Tuning a nanobody against a Reelin domain-containing protein

The surface this nanobody covers belongs to a Reelin domain-containing protein from leafhoppers (Cicadellidae). It combines a short helical stretch, a largely nonpolar patch of strands, and loops that mix charged and hydrophobic side chains. All structures and binding outcomes described here are computed predictions, and none comes from an experiment.

Target sequence: MLPAARATAWLALPALLLAAEDLDSSTCLTLDPFDSALPQTTPSPYILSCSKTGRITNQDSVIFTIKSSRPRVDFRRFVVQALDRESGMAVGMFVDTGDADITVVNCFGRSENTAIEFDTDPKTEAHMRWMPDFDYEGNITFLSTIVQSGEIFWLREKGDSISVYNPW

Starting nanobody: EVQLVESGGGLVQPGGSLTLSCAASGFTVSSFDMAWYRQAPGKKRELVAFIVHKGYIWYMDSVKGRFTISRDNAKNSVYLQMNSLRAEDTAVYYCAAVGFFPTLLSWGQGTLVTVSS

In silico complex, binder last:
Amino acid sequence: MLPAARATAWLALPALLLAAEDLDSSTCLTLDPFDSALPQTTPSPYILSCSKTGRITNQDSVIFTIKSSRPRVDFRRFVVQALDRESGMAVGMFVDTGDADITVVNCFGRSENTAIEFDTDPKTEAHMRWMPDFDYEGNITFLSTIVQSGEIFWLREKGDSISVYNPW
Amino acid sequence: EVQLVESGGGLVQPGGSLTLSCAASGFTVSSFDMAWYRQAPGKKRELVAFIVHKGYIWYMDSVKGRFTISRDNAKNSVYLQMNSLRAEDTAVYYCAAVGFFPTLLSWGQGTLVTVSS
């Protein structure tokens, strides 16, 4: 009554969950995940870095990293975008690096332009790959909102800026 | 000092129209993303519409075709034209300015819109 083919067939269906979901539009605009909580005004305890800085082509990608400055400091949630300096809009796309650090989501109809946490477990680092759109030229800055726990957060922390050029 | 002052709220019957105004001081509206939010009693504040400094415009689904956001740079003001108003549009409407280059997140004090018979 329990054929072996039945067990293997149903395990393939969860892979259809690859479509990215839309993030809340207010959070997309402000990077503020809270209604009335105030952000911390102390210096962020998190280090933001890129695997490449300065200038890249639109065929390159970079690894953006959020890392705690000390082992006892962790974080549970984040929102990351690469903002085009000219338009102020989130551009490019994020890809998880294989460590299950992020969930990619959509803001304002652009596919996969925003990265949030994969889960809310305490973490001391998160890695994400970012890629410009195929024809993009411009300057971007990575912006991160990082939630330590509850409503303790640092809002719109500026990371590295990168110039992207079309080599063609 | 950055300030945003909303006006134009009031009582209107369903199907009616109102124009909300947001006068800005301390910054130039053309250099920032300008947004309208609303909050009904007991509900989360929701983003209604925004206009980026380069002119891209976004609306929430329930107001598309009824509301129009616009900007008047000479008056340093942002407007929300609200037509075909419904009871569910009743809320306090807030103007907001958002920027990252330079950094800004500022809110007005709000103006009440009531849609009822």

Residues are numbered sequentially along each chain, without an antibody numbering scheme. At the start, the binder's framework residues Tyr37 and Leu47, with Phe50 and Trp58 of its CDR2 loop, cover target Ser25, Ser26, Leu29 and Phe108. Other CDR2 residues meet the target loop running from Arg85 to Met89, while CDR3 reaches the helix and strand residues Leu83, Thr141 and Leu143. Each step modifies the reference, meaning the best design so far, and is compared with it.

Step 1. Asp33→Ile/Leu105→Ile comes out far ahead of the starting design in the prediction and becomes the reference. In CDR1, Asp33 only grazes target Leu29 and Gly88, whereas isoleucine rests against both. In CDR3, Ile105 keeps the leucine's contact with target Thr30 and adds Arg156. Elsewhere, binder Val52 gains target Met89, and binder Phe100 loses target Leu143. Replacing a charge beside a leucine with a nonpolar group plausibly helps, though the two changes share the credit.

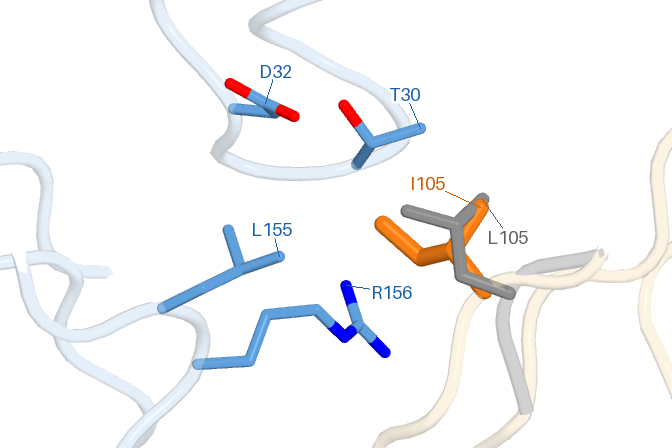
Leu105→Ile near target Thr30 and Arg156, with the old side chain in gray, the new one in orange and target residues in blue. Dashes in these pictures mark polar contacts in a single prediction; only those that persist from model to model count as bonds in the text.

Step 2. Phe100→Val/Phe101→Val is predicted to boost binding, and both valines are carried forward. In the reference, Phe100 lies against target Leu83, Arg85 and Thr141, and Phe101 against Lys158. Now Val100 touches target Leu83 and Gly88, Val101 takes over Arg85, and binder Ile33 also reaches target Met89. Compact side chains may let CDR3 settle more comfortably here than a pair of rings does.

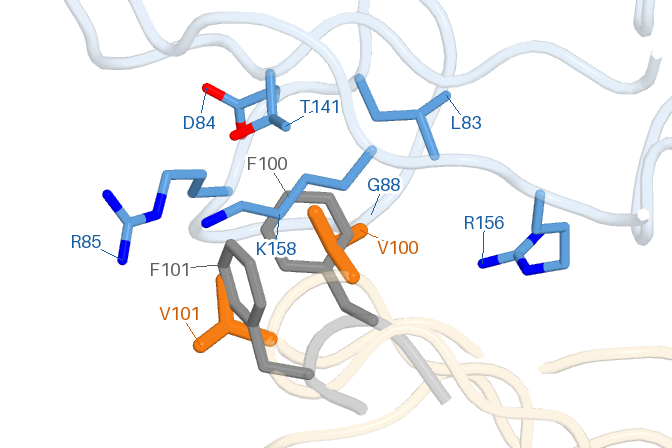
Phe100→Val/Phe101→Val with target Leu83, Arg85, Gly88, Thr141 and Lys158.

Step 3. Val52→Asn/Lys54→Asp/Thr103→Asn is expected to enhance affinity, making this the new reference. Asn103 keeps the threonine's contact with target Leu143 and trades Lys158 for hydrogen bonds to Arg156, including its backbone. Asn52 stays on target Met89 but leaves Ser87. Asp54 touches target Ser87 and gives up the lysine's salt bridge to Glu86, putting like charges close together. Meanwhile, binder His53 gains hydrogen bonds to the backbone of target Arg85 and Glu86. The new bonds may outweigh the repulsion, but no single change is isolated.

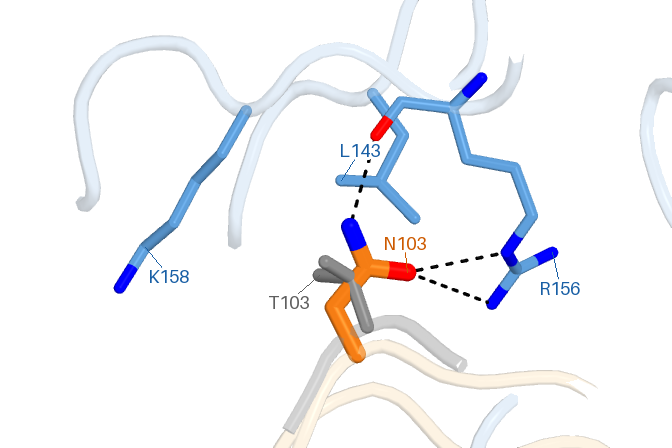
Thr103→Asn beside target Leu143, Arg156 and Lys158.

Step 4. Asp54→Thr/Val98→Ile/Val100→Thr comes out about level in the prediction, so the reference stays. Thr54 removes the charge conflict and touches both target Glu86 and Ser87. Ile98 and Thr100 keep the valines' respective target partners, Leu29 and Leu83. However, binder Tyr56 loses target Met89 and binder Val101 loses target Arg85. Either small gains and losses cancel, or each change matters little.

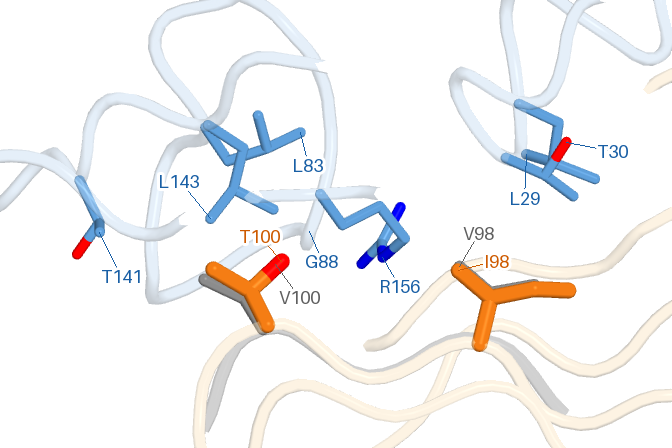
Val98→Ile/Val100→Thr among target Leu29, Thr30, Leu83 and Leu143.

Step 5. Asn52→Phe/Val101→Trp/Ile105→Ser is far inferior by the score and is dropped. Phe52 adds target Ser87 and Gly88 to its Met89 contact, but neighbouring binder His53 loses hydrogen bonds to that loop. Trp101 finds no lasting partner where valine had target Arg85. Ser105 leaves target Thr30 and Arg156 for Ser36, with binder Leu104 taking over Thr30. Crowding in CDR2 and lost packing in CDR3 could both contribute.

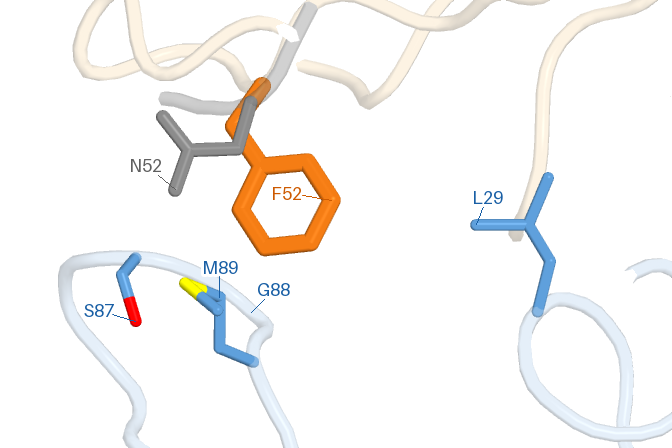
Asn52→Phe with target Leu29, Ser87, Gly88 and Met89.

Step 6. With His53→Pro/Trp58→Asn, the design falls far behind in the prediction, and the reference holds. His53 lies along the target loop, hydrogen bonding to the backbone of Arg85, Glu86 and Ser87, whereas proline touches only Met89. Asn58 hydrogen bonds to target Ser25 but gives up the tryptophan's packing against Ser25 and Phe108. Proline restricts the backbone and has no amide hydrogen, so it may reshape CDR2 just as a broad aromatic contact disappears.

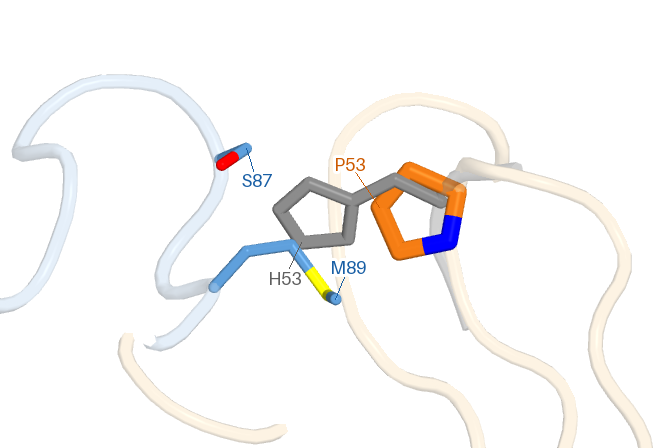
His53→Pro near target Ser87 and Met89, with the old binder laid onto the new pose.

Step 7. Val100→Glu/Asn103→Gly is predicted to diminish binding and is not kept. Glu100 abandons the valine's contact with target Leu83 and merely brushes Arg85, forming no salt bridge. Gly103 makes a backbone hydrogen bond with target Leu155, but loses the asparagine's hold on Leu143 and Arg156. A carboxylate probably suits the nonpolar patch poorly, and glycine may leave CDR3 looser.

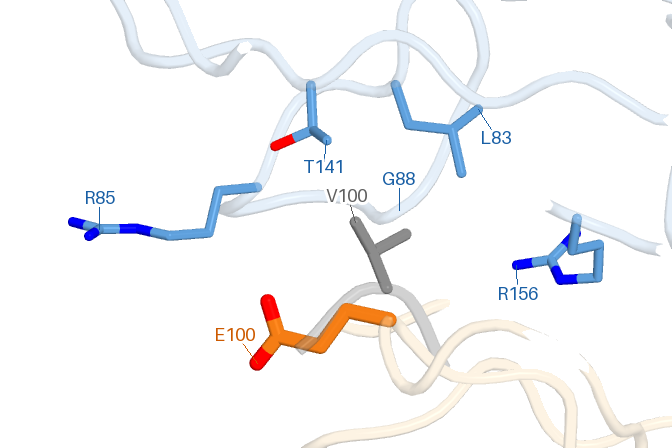
Val100→Glu with target Leu83, Arg85, Gly88 and Thr141.

Step 8. Asn52→Ile/Asn103→Trp is expected to reduce affinity, leaving the reference in place. Ile52 meets target Met89 as the asparagine does. Trp103 spreads over target Leu83, Thr141, Leu143 and Lys158, but the hydrogen bonds to Arg156 vanish, as do those from binder His53 to the target loop. The wider packing apparently fails to repay the lost polar interactions.

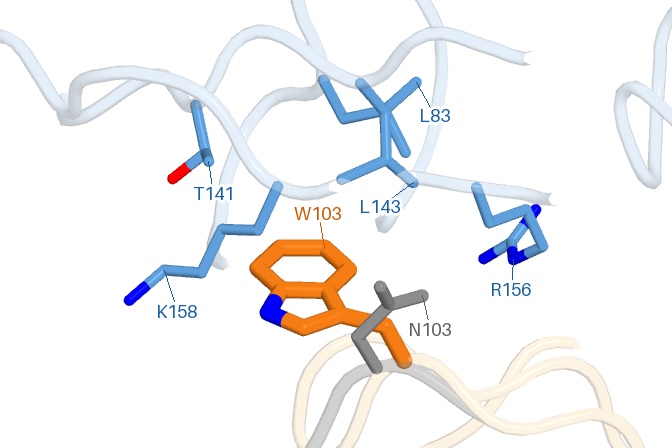
Asn103→Trp among target Leu83, Thr141, Leu143, Arg156 and Lys158.

Step 9. Tyr56→Arg/Val98→Gly lands far behind in the prediction and is discarded. In the reference, Tyr56 rests on target Met89 and Val98 on target Leu29. The variant cannot be placed reliably on the target, so there are no new contacts to interpret. Removing hydrophobic support from CDR2 and CDR3 together is a reasonable guess at the cause.

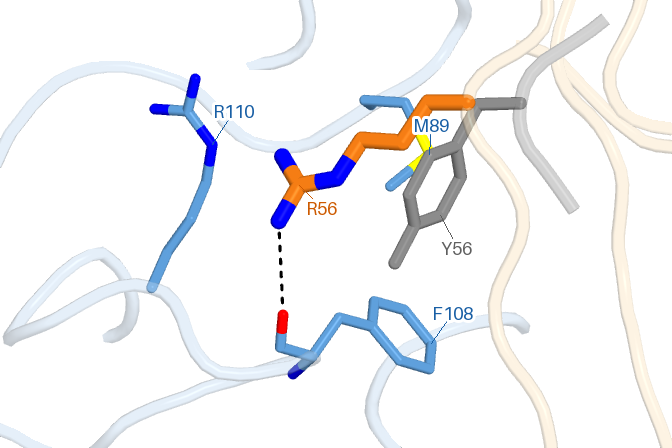
Tyr56→Arg with target Met89, Phe108 and Arg110.

Step 10. By the score, Asn52→Trp/Asp54→Ser is inferior, and neither change is retained. For all its size, Trp52 still contacts only target Met89. Ser54 escapes the repulsion from target Glu86, but loses Ser87 and has no stable partner. Binder His53 also loses its bonds to target Arg85 and Ser87. As in step 5, bulk at position 52 may disturb how CDR2 sits.

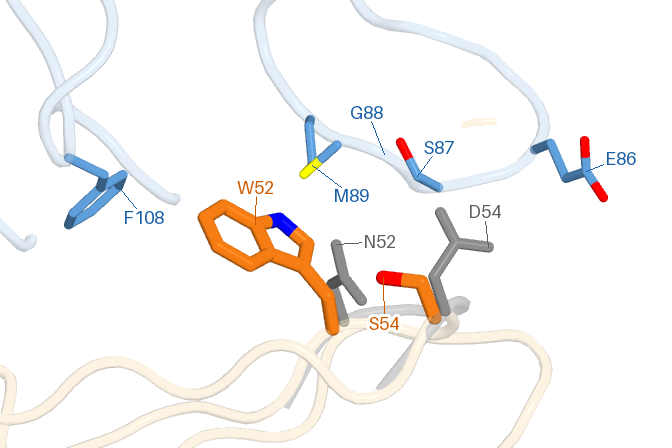
Asn52→Trp/Asp54→Ser beside target Glu86, Ser87, Gly88 and Met89.

Step 11. Asp54→Lys/Trp58→Asn is predicted to diminish binding, so the reference stands. Lys54 replaces the repulsion from target Glu86 with a salt bridge, which looks favorable. Asn58 still touches target Phe108 but loses Ser25, and binder His53 loses its backbone bond to target Ser87. Steps 6 and 11 both remove the ring at position 58, which suggests that it matters, although neither tests it alone.

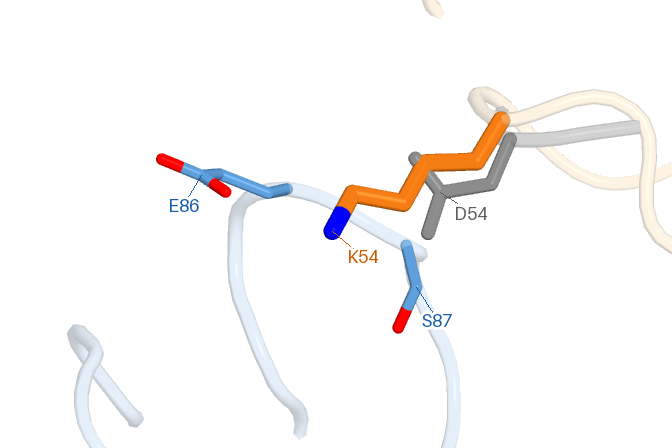
Asp54→Lys next to target Glu86 and Ser87.

Step 12. His53→Ala/Asp54→Leu leaves expected affinity about unchanged and is not adopted. Ala53 loses the histidine's hydrogen bonds and only skims target Glu86 and Ser87. Leu54 lies against those same residues without the aspartate's charge. The leucine may compensate, or the histidine's bonds may be worth less than they appear. Either way, their loss is an uncertain explanation for the earlier setbacks.

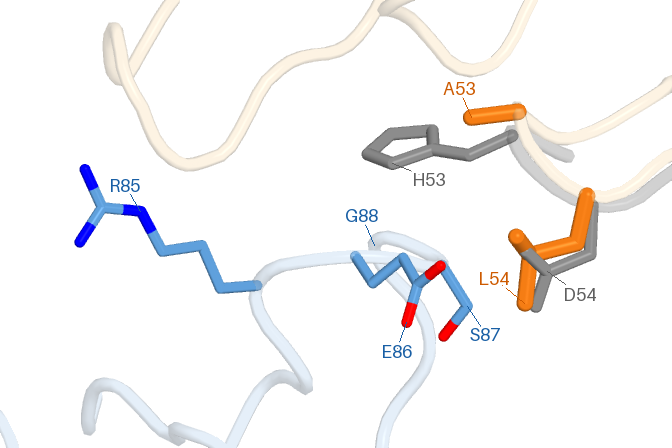
His53→Ala/Asp54→Leu along target Arg85, Glu86, Ser87 and Gly88.

Step 13. Asn103→Ile/Ile105→Thr comes out behind in the prediction and is set aside. Ile103 loses target Leu143 and only brushes Arg156, to which its side chain cannot hydrogen bond. Thr105 holds neither of the isoleucine's target partners, Thr30 and Arg156. Both changes loosen contact with that arginine, suggesting that it is better served by a polar group at 103 and a nonpolar one at 105.

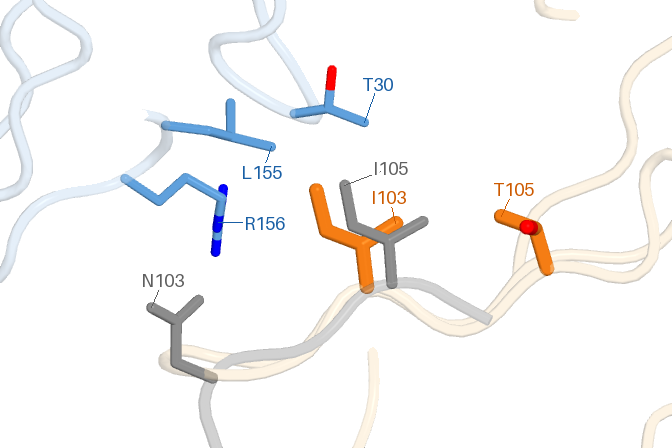
Asn103→Ile/Ile105→Thr near target Thr30, Leu155 and Arg156, with the old binder laid onto the new pose.

Step 14. Trp58→Tyr/Val101→Ile is roughly equivalent by the score, and the reference remains. Tyr58 preserves the packing against target Ser25 and Phe108 and adds a hydrogen bond to Ser25. Ile101 leans on target Arg85 as valine does. Each change keeps the side chain's character and partners, which probably explains the tolerance.

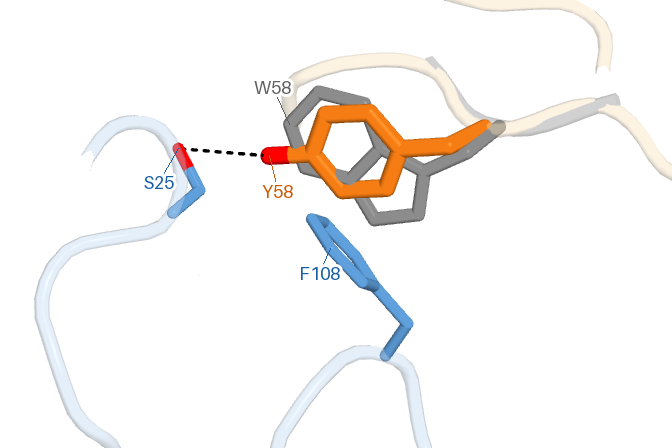
Trp58→Tyr with target Ser25 and Phe108.

Step 15. Ile33→Val/Val101→Glu makes little difference to predicted binding and is not carried forward. Val33 retains target Leu29 and Gly88. Glu101 exchanges packing against target Arg85 for salt bridges with Arg85 and Lys158, while binder Tyr56 loses target Met89. Charged groups must shed water to pair, which may be why the bridges bring no evident gain.

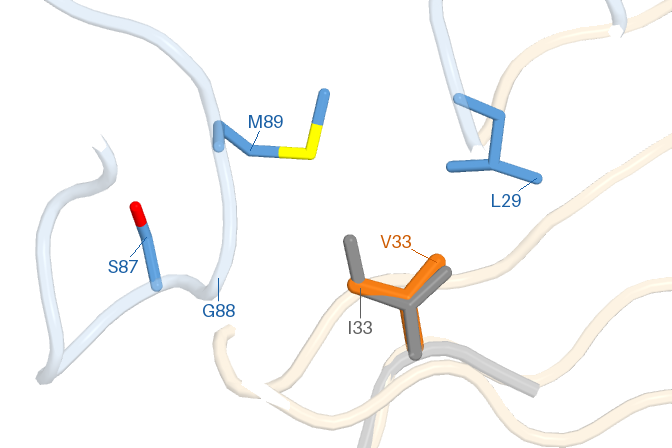
Ile33→Val with target Leu29, Ser87, Gly88 and Met89.

The best design overall is the one from step 3, which is far ahead of the start in the prediction and has a confidently modelled interface. It carries Asp33→Ile/Val52→Asn/Lys54→Asp/Phe100→Val/Phe101→Val/Thr103→Asn/Leu105→Ile.

Final nanobody: EVQLVESGGGLVQPGGSLTLSCAASGFTVSSFIMAWYRQAPGKKRELVAFINHDGYIWYMDSVKGRFTISRDNAKNSVYLQMNSLRAEDTAVYYCAAVGVVPNLISWGQGTLVTVSS

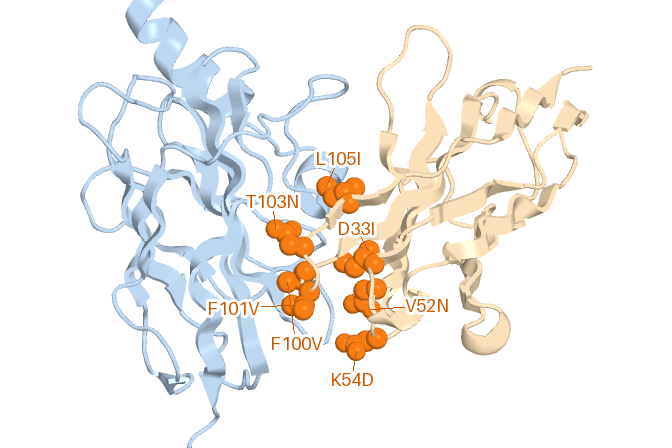
The whole final complex, with the target in pale blue, the binder in pale orange and side chains that differ from the start as orange spheres.

Because changes always come in groups, the preferences of individual positions are inferences. Over the target's helix, Met89 and Phe108, the predictions favor hydrophobic cover from the binder: isoleucine or valine at 33 and 98, tryptophan or tyrosine at 58, and the retained Tyr56. Binder Tyr37, Leu47 and Phe50 also sit here but are never varied. In CDR3, the predictions favor compact residues at 100 and 101, with Asn103 hydrogen bonding to target Arg156 and Ile105 packing against it and Thr30. In CDR2, they favor a small polar asparagine at 52, while 53 and 54 allow some latitude.

The predictions disfavor designs with large hydrophobic residues at 52, proline at 53, arginine at 56 together with glycine at 98, no ring at 58, or glutamate at 100. The same goes for glycine or hydrophobic residues at 103 and small polar ones at 105. On this surface, neither a larger side chain nor an added salt bridge reliably improves predicted binding.